# Minibinder mutations against a 2'-5' RNA ligase

The target was a 2'-5' RNA ligase from the Microgenomates group.

Target sequence: MEPHITIAGNIEEDLNFIEDISKKLISSKKEFKVSLGEVSFSTTYFQSVFVRVRSQASLMQLNMDLKEAFGLDNDVFMPHMSLFYGDHDMDTREKIAKEISSLYGSFMVKEVIIVPSTKNPREWEHLKTISLEN

Starting binder sequence: MSEEDEDKIRIVLPLDLDPEKKKVIRKGMKALAKYVLERGEKPSIEFVAEGLSFLTKEEIEEYLKEGEKKGLF

In silico complex, binder last:
């Protein structure tokens, strides 16, 4: 799996249903910019060592819309780009976060991808791709 | 299949990182692999798989060979 931001996870629905709903929410939205911030670390398997992504209205709204559409928990959304997953020691996470240089920069979001949610990102094939509007 | 979460789906935004950022990340992931090996710890299967998302196939093979040479997996 290439570098990415997860905008909705743990969706337990049929793939065709997910695609249909996601197309309705996403296909009419304009492309938008996201910005990378500081390298940080946290305490879970999927939030281990990552680059923070700055809050941005289109990104945050998309997270809210998808959670509502799929009946997901409305937990706090902390957008980020994971550098690695895993239950590593906190000292290890901190050391590596300090050794990775700042990755500041901005990127245009042009598409979203639907992928399986396994612990091994190498298994994450692109099930569906949905383009935003130019 | 069991009650495991294999039916779960994610929606993600791919990022097209420039080559300079990819180099920085790869250098950091190599440092992580070396640090774990130097501590004599078995890398988790999840660490190896996740770390490989930023490394080339050749770099992955070198890491795995070094781990086997040290008896870690």
């Amino acid at each position: 799996m290439e570098p990415h931001i997860t905008i909705a996870g743990n969706i337990e629905e049929d793939l065709n249903f997910i695609e249909d709903i996601s197309k309705k929410l996403i296909s009419s939205k304009k492309e938008f910019k996201v910005s990378l911030g500081e390298v940080s670390f946290s305490t879970t398997y999927f939030q281990s060592v990552f680059v923070r992504v700055r809050s941005q209205a289109s990104l945050m709204q998309l997270n809210m819309d998808l959670k509502e559409a799929f009946g997901l928990d409305n937990d706090v959304f902390m957008p980020h780009m994971s550098l690695f997953y895993g239950d590593h020691d906190m000292d290890t996470r901190e050391k590596i976060a300090k050794e990775i240089s700042s990755l500041y920069g901005s990127f245009m979001v042009k598409e979203v991808i639907i992928v399986p949610s396994t612990k091994n990102p190498r298994e994450w094939e692109h099930l569906k791709t949905i383009s935003l509007e130019n | 299949m069991s009650e495991e979460d294999e039916d779960k789906i994610r929606i993600v935004l791919p990022l097209d990182l420039d080559p300079e950022k990819k180099k920085v990340i790869r250098k950091g992931m190599k440092a992580l692999a070396k640090y774990v090996l130097e501590r004599g710890e078995k890398p988790s299967i999840e660490f190896v798989a996740e770390g490989l998302s930023f490394l080339t196939k050749e770099e992955i093979e070198e890491y795995l060979k070094e781990g086997e040479k040290k008896g870690l997996f």

All structures and effects described here are model predictions, and none was measured in an experiment.

## The first strand and second helix

The first variant combined I9D, Y35D and E46R, and predicted binding was essentially unchanged. Asp9 kept the backbone hydrogen bonds to target Asn10 and Ile11 and added one to the Ser117 backbone. Asp35 traded packing on target Thr92 and Lys95 for a hydrogen bond to His88, while Arg46 shifted from target Tyr45 and Lys119 to Phe46 and Thr118. The starting design was retained.

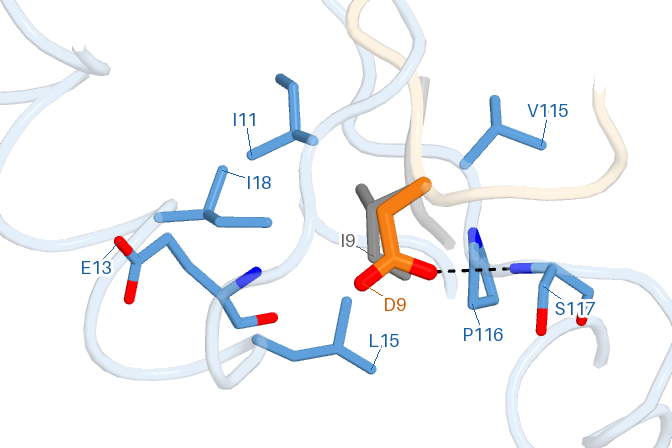
I9D near target Ile11, Leu15, Ile18, Pro116 and Ser117, with the old side chain in gray, the new one in orange and target residues in blue. Only one of the repeated predictions is pictured each time, with dashes for its possible hydrogen bonds; the text follows the consensus of the predictions, so the two can differ.

With I25L, R39Y and E50K, predicted affinity was lower. Leu25 lost contact with target Leu83, Tyr39 gave up a salt bridge to target Asp89, and Lys50 moved off target Phe84 toward Lys119 and Pro121. Any of these changes could have contributed.

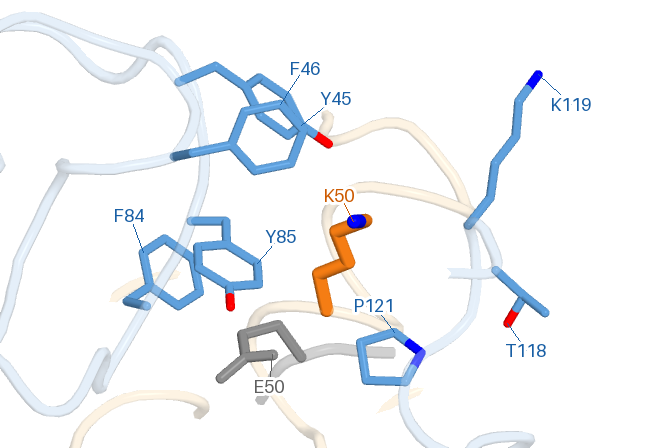
E50K with target Phe84, Tyr85, Lys119 and Pro121.

The variant carrying L15H, L32R and F47L was inferior by the score. His15 kept its backbone bond to target Pro3 but exchanged Ile5 for Phe107. Arg32 brought a charge against the hydrophobic target residues Phe84 and Ile96, and Leu47 made no lasting contact. Polar groups on greasy surfaces were a plausible cause.

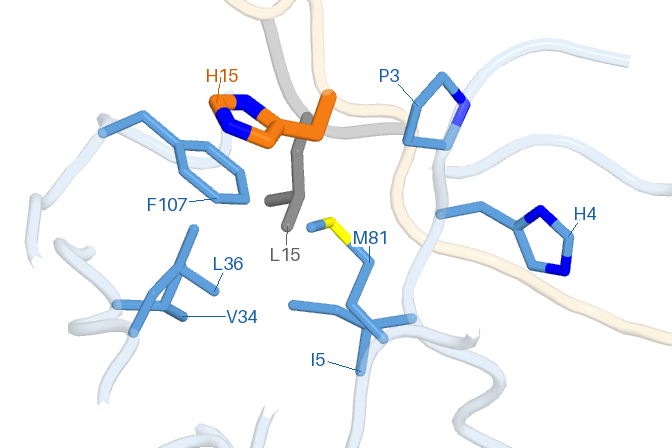
L15H with target Pro3, Ile5, Met81 and Phe107.

G28S with L55N gave stronger predicted binding and became the best design so far. Gly28 had only grazed the target, whereas Ser28 packed against its Ile100. Position 55 stayed clear of the target. Binder Glu46 and Val48 also gained backbone hydrogen bonds to target Tyr85 and Leu83, respectively. This closer fit may explain the gain, although neither mutation was tested alone.

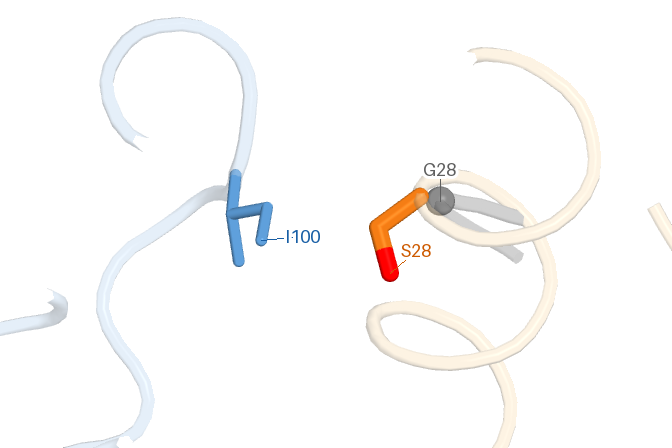
G28S beside target Ile100.

## The strands and their flanking loops

P14G with G51L had a large negative predicted effect. Pro14 had rested on target Glu2, Glu111 and Ile113, but glycine offered only a backbone bond to Glu111. The neighboring binder Leu15 lost its backbone bond to target Pro3, and Leu51 found no stable partner. Replacing rigid proline with flexible glycine may have loosened the strand's end, though G51L could share responsibility.

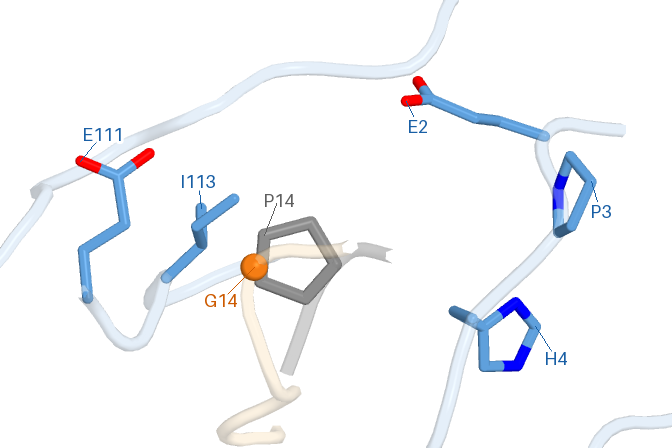
P14G with target Glu2, Glu111 and Ile113.

A49S left predicted affinity about level. Ser49 touched target Pro3 instead of packing and hydrogen bonding with Leu83. New contacts, including binder Phe47 on target Phe84, may have compensated. The mutation was not kept.

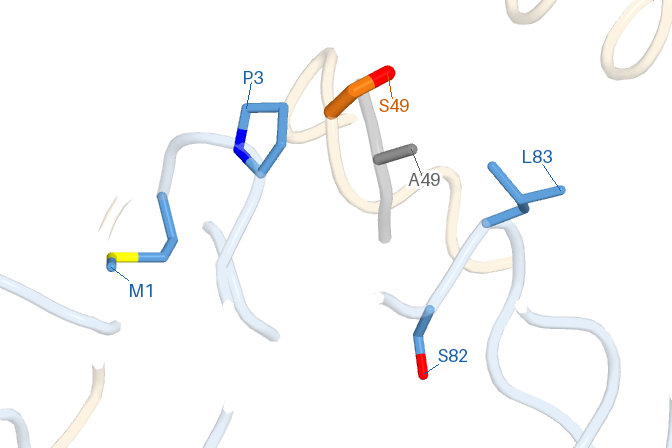
A49S with target Pro3 and Leu83.

D5I with E41D was also neutral by the score and was set aside. Position 5 had no regular target contact with either side chain. The shorter Asp41 lost a hydrogen bond to target Thr92 and remained near Asp89, so the pairing of like charges persisted.

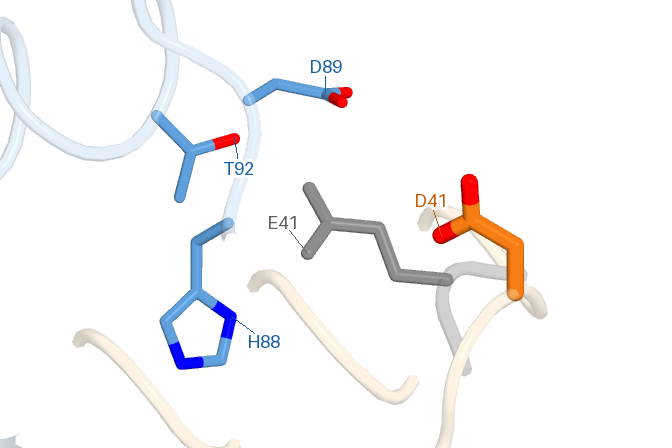
E41D with target His88, Asp89 and Thr92.

Predicted binding weakened with V12T, L32K and V48A. Thr12 kept the backbone bond to target Ile113 but lost packing on Thr6, Ile113 and Val115. Lys32 added a hydrogen bond to target His88 while placing a charge near Phe84 and Ile96, and the smaller Ala48 no longer reached Phe84. Reduced hydrophobic packing probably outweighed the polar gains.

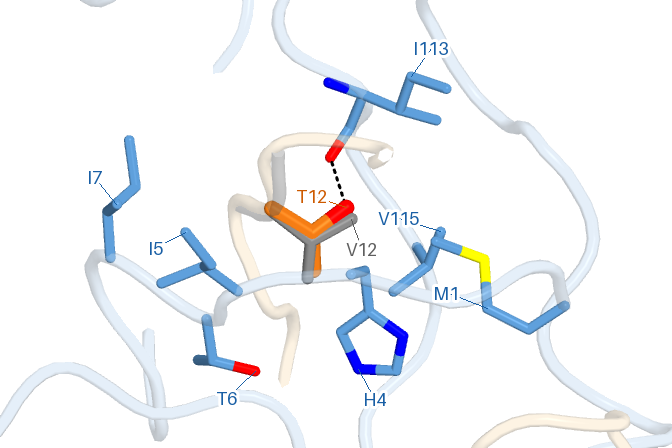
V12T with target His4, Thr6, Ile113 and Val115.

## The surface around target Leu83 and Phe84

I25R with G51D made no clear difference to predicted affinity and was not adopted. Arg25 stayed on target Leu83 and exchanged Leu103 for Pro3 and Met81, perhaps using the nonpolar stem of its side chain. Asp51 hydrogen bonded to the target Met1 backbone and touched Arg122, while binder Val48 lost its backbone bond to Leu83.

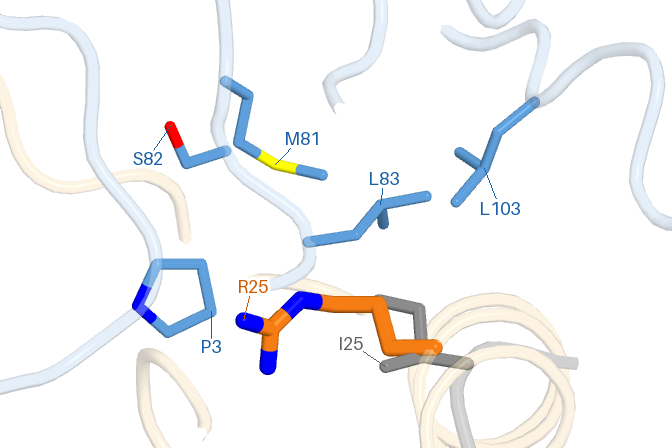
I25R with target Pro3, Met81, Leu83 and Leu103.

The single mutation F47D had a negative predicted effect. Phe47 had only brushed target Leu83 and Phe84, and Asp47 only brushed His88, so direct contacts explained little. A charge may have been unwelcome near this hydrophobic surface, or may have disturbed the binder's own packing.

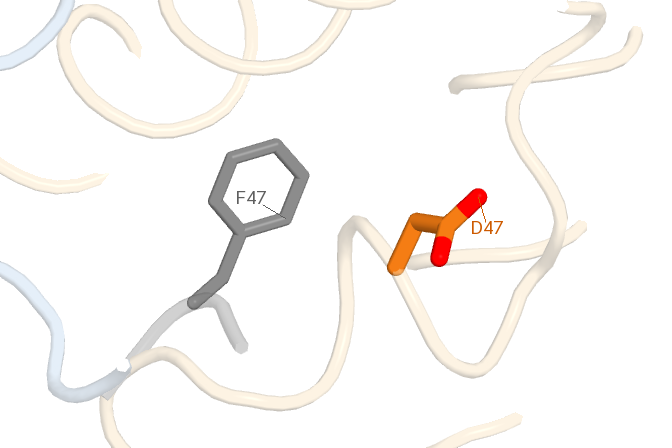
F47D, with the old binder laid onto the new pose and no target residue near enough to draw.

R10K, I25H and A31E together lowered predicted affinity. Lys10 kept the backbone bond to target Val115 and the packing on Trp124, but lost arginine's hydrogen bond to Ser117. His25 left target Leu83 and Leu103 for Tyr104, and Glu31 made no persistent contact. The lost bond and the lost leucine packing were both possible causes.

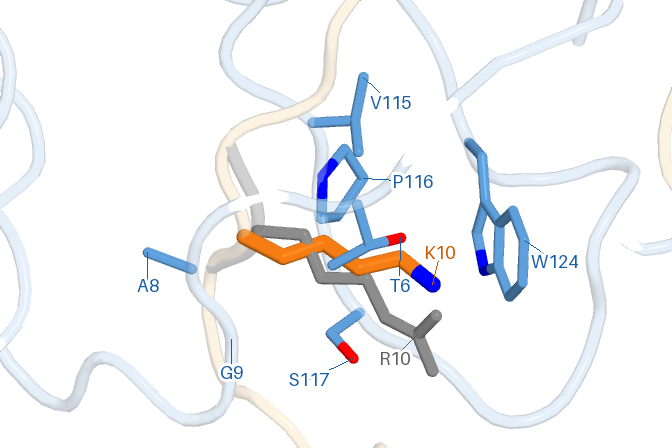
R10K with target Val115, Ser117 and Trp124.

Y35S alone raised predicted affinity and was carried into the best design so far. Tyr35 had lain against target Thr92 and Lys95, whereas Ser35 hydrogen bonded to Thr92. Further along the helix, binder Ile25 gained contact with target Met81. A short hydroxyl side chain apparently suited this polar spot better than a bulky ring.

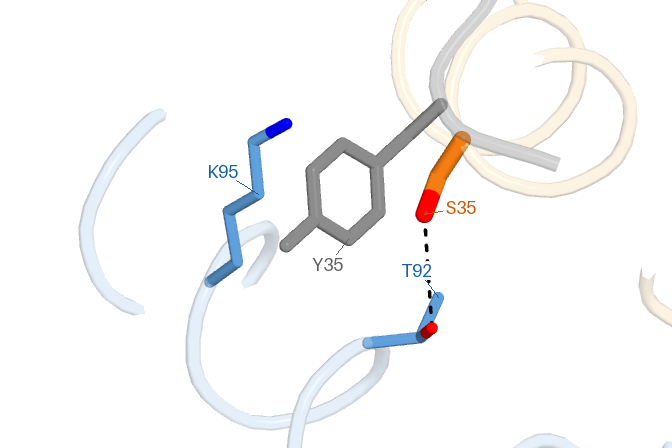
Y35S with target Thr92 and Lys95.

## Peripheral positions and the patch around target Phe107

The predicted effect of D7K was negligible, and it was not kept at this stage. Asp7 had no consistent target contact and Lys7 merely skimmed target Ile11, leaving the reversed charge little to act on.

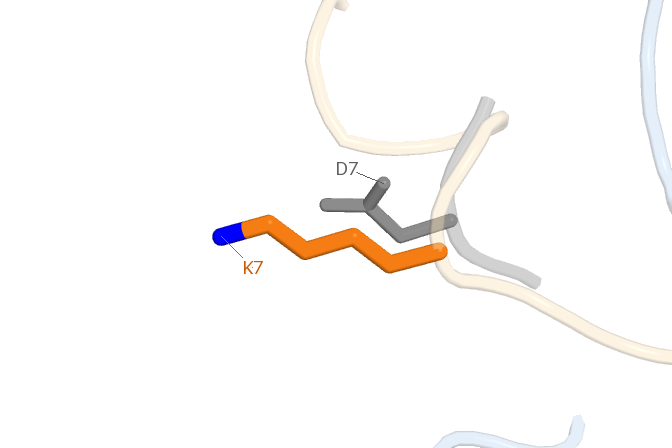
D7K, with no target residue near enough to draw.

K8M with F47M matched the best design so far by the score and did not replace it. Met8 lost the salt bridge to target Glu12 but preserved the packing there and the backbone bond to Ser117, suggesting that the charge was dispensable. Met47, still nonpolar, lightly touched target Leu83 and Phe84 as phenylalanine had.

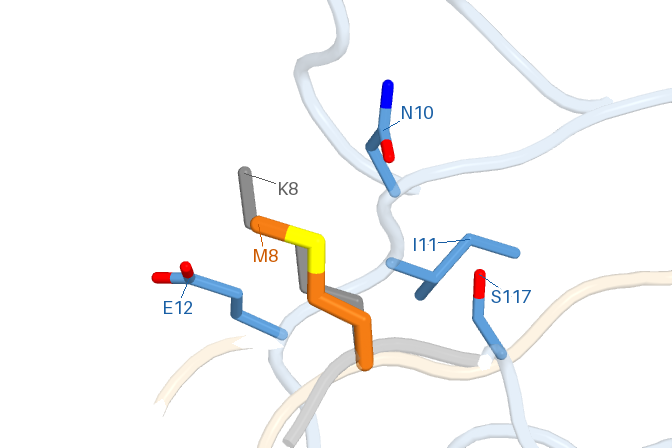
K8M with target Asn10, Glu12 and Ser117.

Predicted binding held steady with D7K, L17F and R39N, and the set was dropped. Phe17 added target Leu36 to the existing contacts with Pro3, Met81 and Phe107. Asn39 was apparently too short to keep arginine's hydrogen bond to target Thr92, and Lys7 remained peripheral.

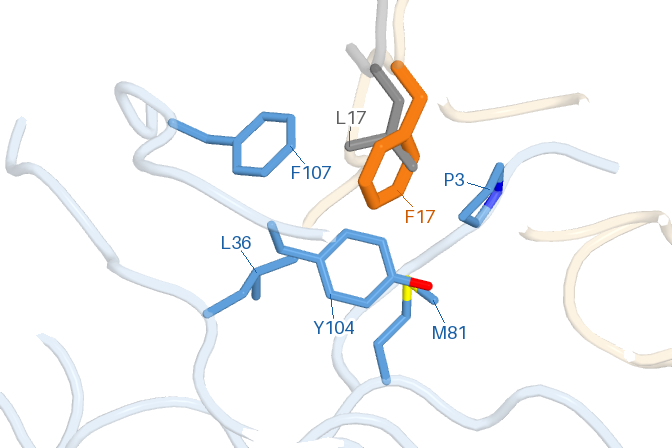
L17F with target Pro3, Leu36, Met81 and Phe107.

L17F on its own likewise left predicted affinity unchanged and was not adopted. The larger ring reached target Leu36 and Leu103 as well as leucine's former partners, but binder Lys21 lost contact with target Phe107. Wider hydrophobic coverage was not sufficient by itself.

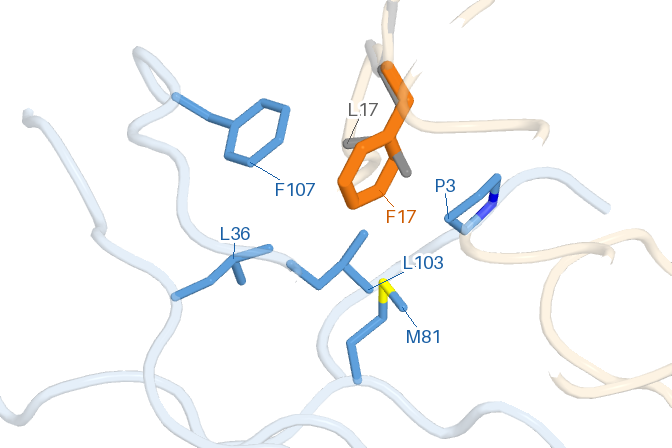
L17F with target Pro3, Leu36, Met81, Leu103 and Phe107.

K42N produced no appreciable change by the score and was discarded. Neither side chain engaged the target from this loop position.

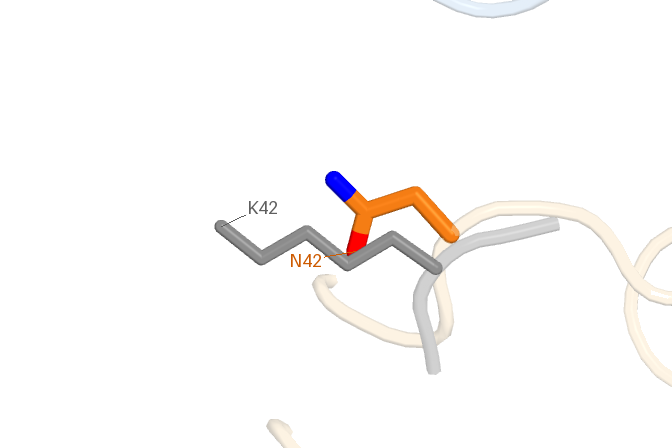
K42N, with no target residue close enough to be shown.

The combination of D7K, L17F and I25L was superior by the score and became the best design so far. Phe17 again covered the wider patch, and Lys7 stayed off the target. Leu25 sat more loosely than isoleucine on target Met81, Leu83 and Leu103, while binder Ser28, Met29 and Phe47 all gained packing on target Phe84. Since D7K and L17F had each been neutral, I25L may have helped the helix settle alongside them. However, it was never tested alone and had earlier been part of an inferior variant.

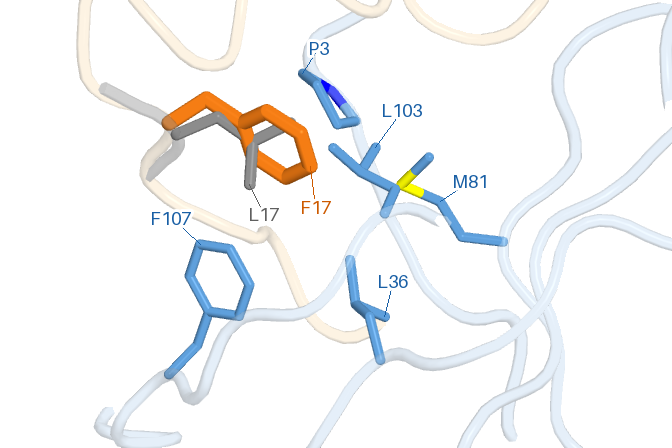
L17F among target Pro3, Leu36, Met81, Leu103 and Phe107.

With V48D and G51Y, predicted binding was much weaker. Val48 had packed on target Ser82, Phe84, Tyr85 and Pro121 and made a backbone bond to Leu83. Asp48 held only Tyr85, and Tyr51 leaned on target Arg122. Binder Ser28 and Met29 also lost target Phe84. A charge in valine's largely hydrophobic site was a likely cause, but bulk at position 51 may also have mattered.

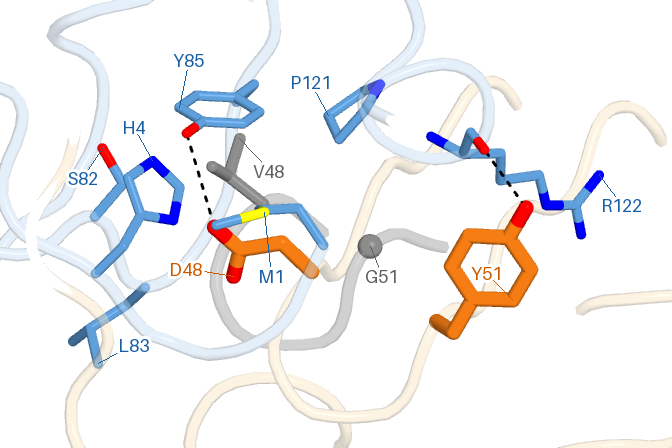
V48D and G51Y with target Ser82, Leu83, Tyr85, Pro121 and Arg122.

## The assembled interface

The best design overall carried D7K, L17F, I25L, G28S, Y35S and L55N. It was far superior to the starting design by the score, and its interface was predicted with confidence.

Final binder sequence: MSEEDEKKIRIVLPLDFDPEKKKVLRKSMKALAKSVLERGEKPSIEFVAEGLSFNTKEEIEEYLKEGEKKGLF

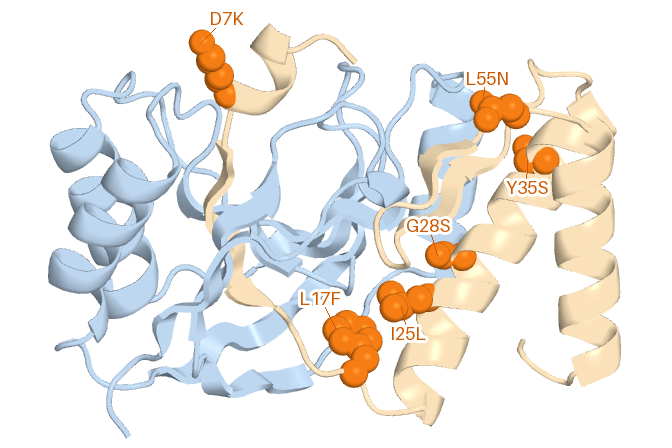
The final complex, with the target in pale blue, the binder in pale orange and side chains that differ from the start as orange spheres.

The predictions favored a binder whose residues 8 to 15 paired by backbone hydrogen bonds with target segments Pro3 to Ile11 and Ile113 to Ser117. The favored strand kept Arg10 for target Ser117, hydrophobic side chains at positions 11, 12, 13 and 15, and proline at 14. Leucine or phenylalanine at binder position 17 covered target Met81 and Phe107.

Around target Phe84, the predictions favored nonpolar binder residues at 32, 47 and 48, with Val48 also hydrogen bonding to the Leu83 backbone. Small serines suited binder position 28, against target Ile100, and position 35, beside target Thr92. Binder positions 5, 7 and 42 appeared tolerant of change.

The predictions argued most directly against aspartate at binder position 47. Charges at 32 or 48, histidine at 15, glycine at 14 and bulky residues at 51 also appeared best avoided, although each was tested only alongside other mutations.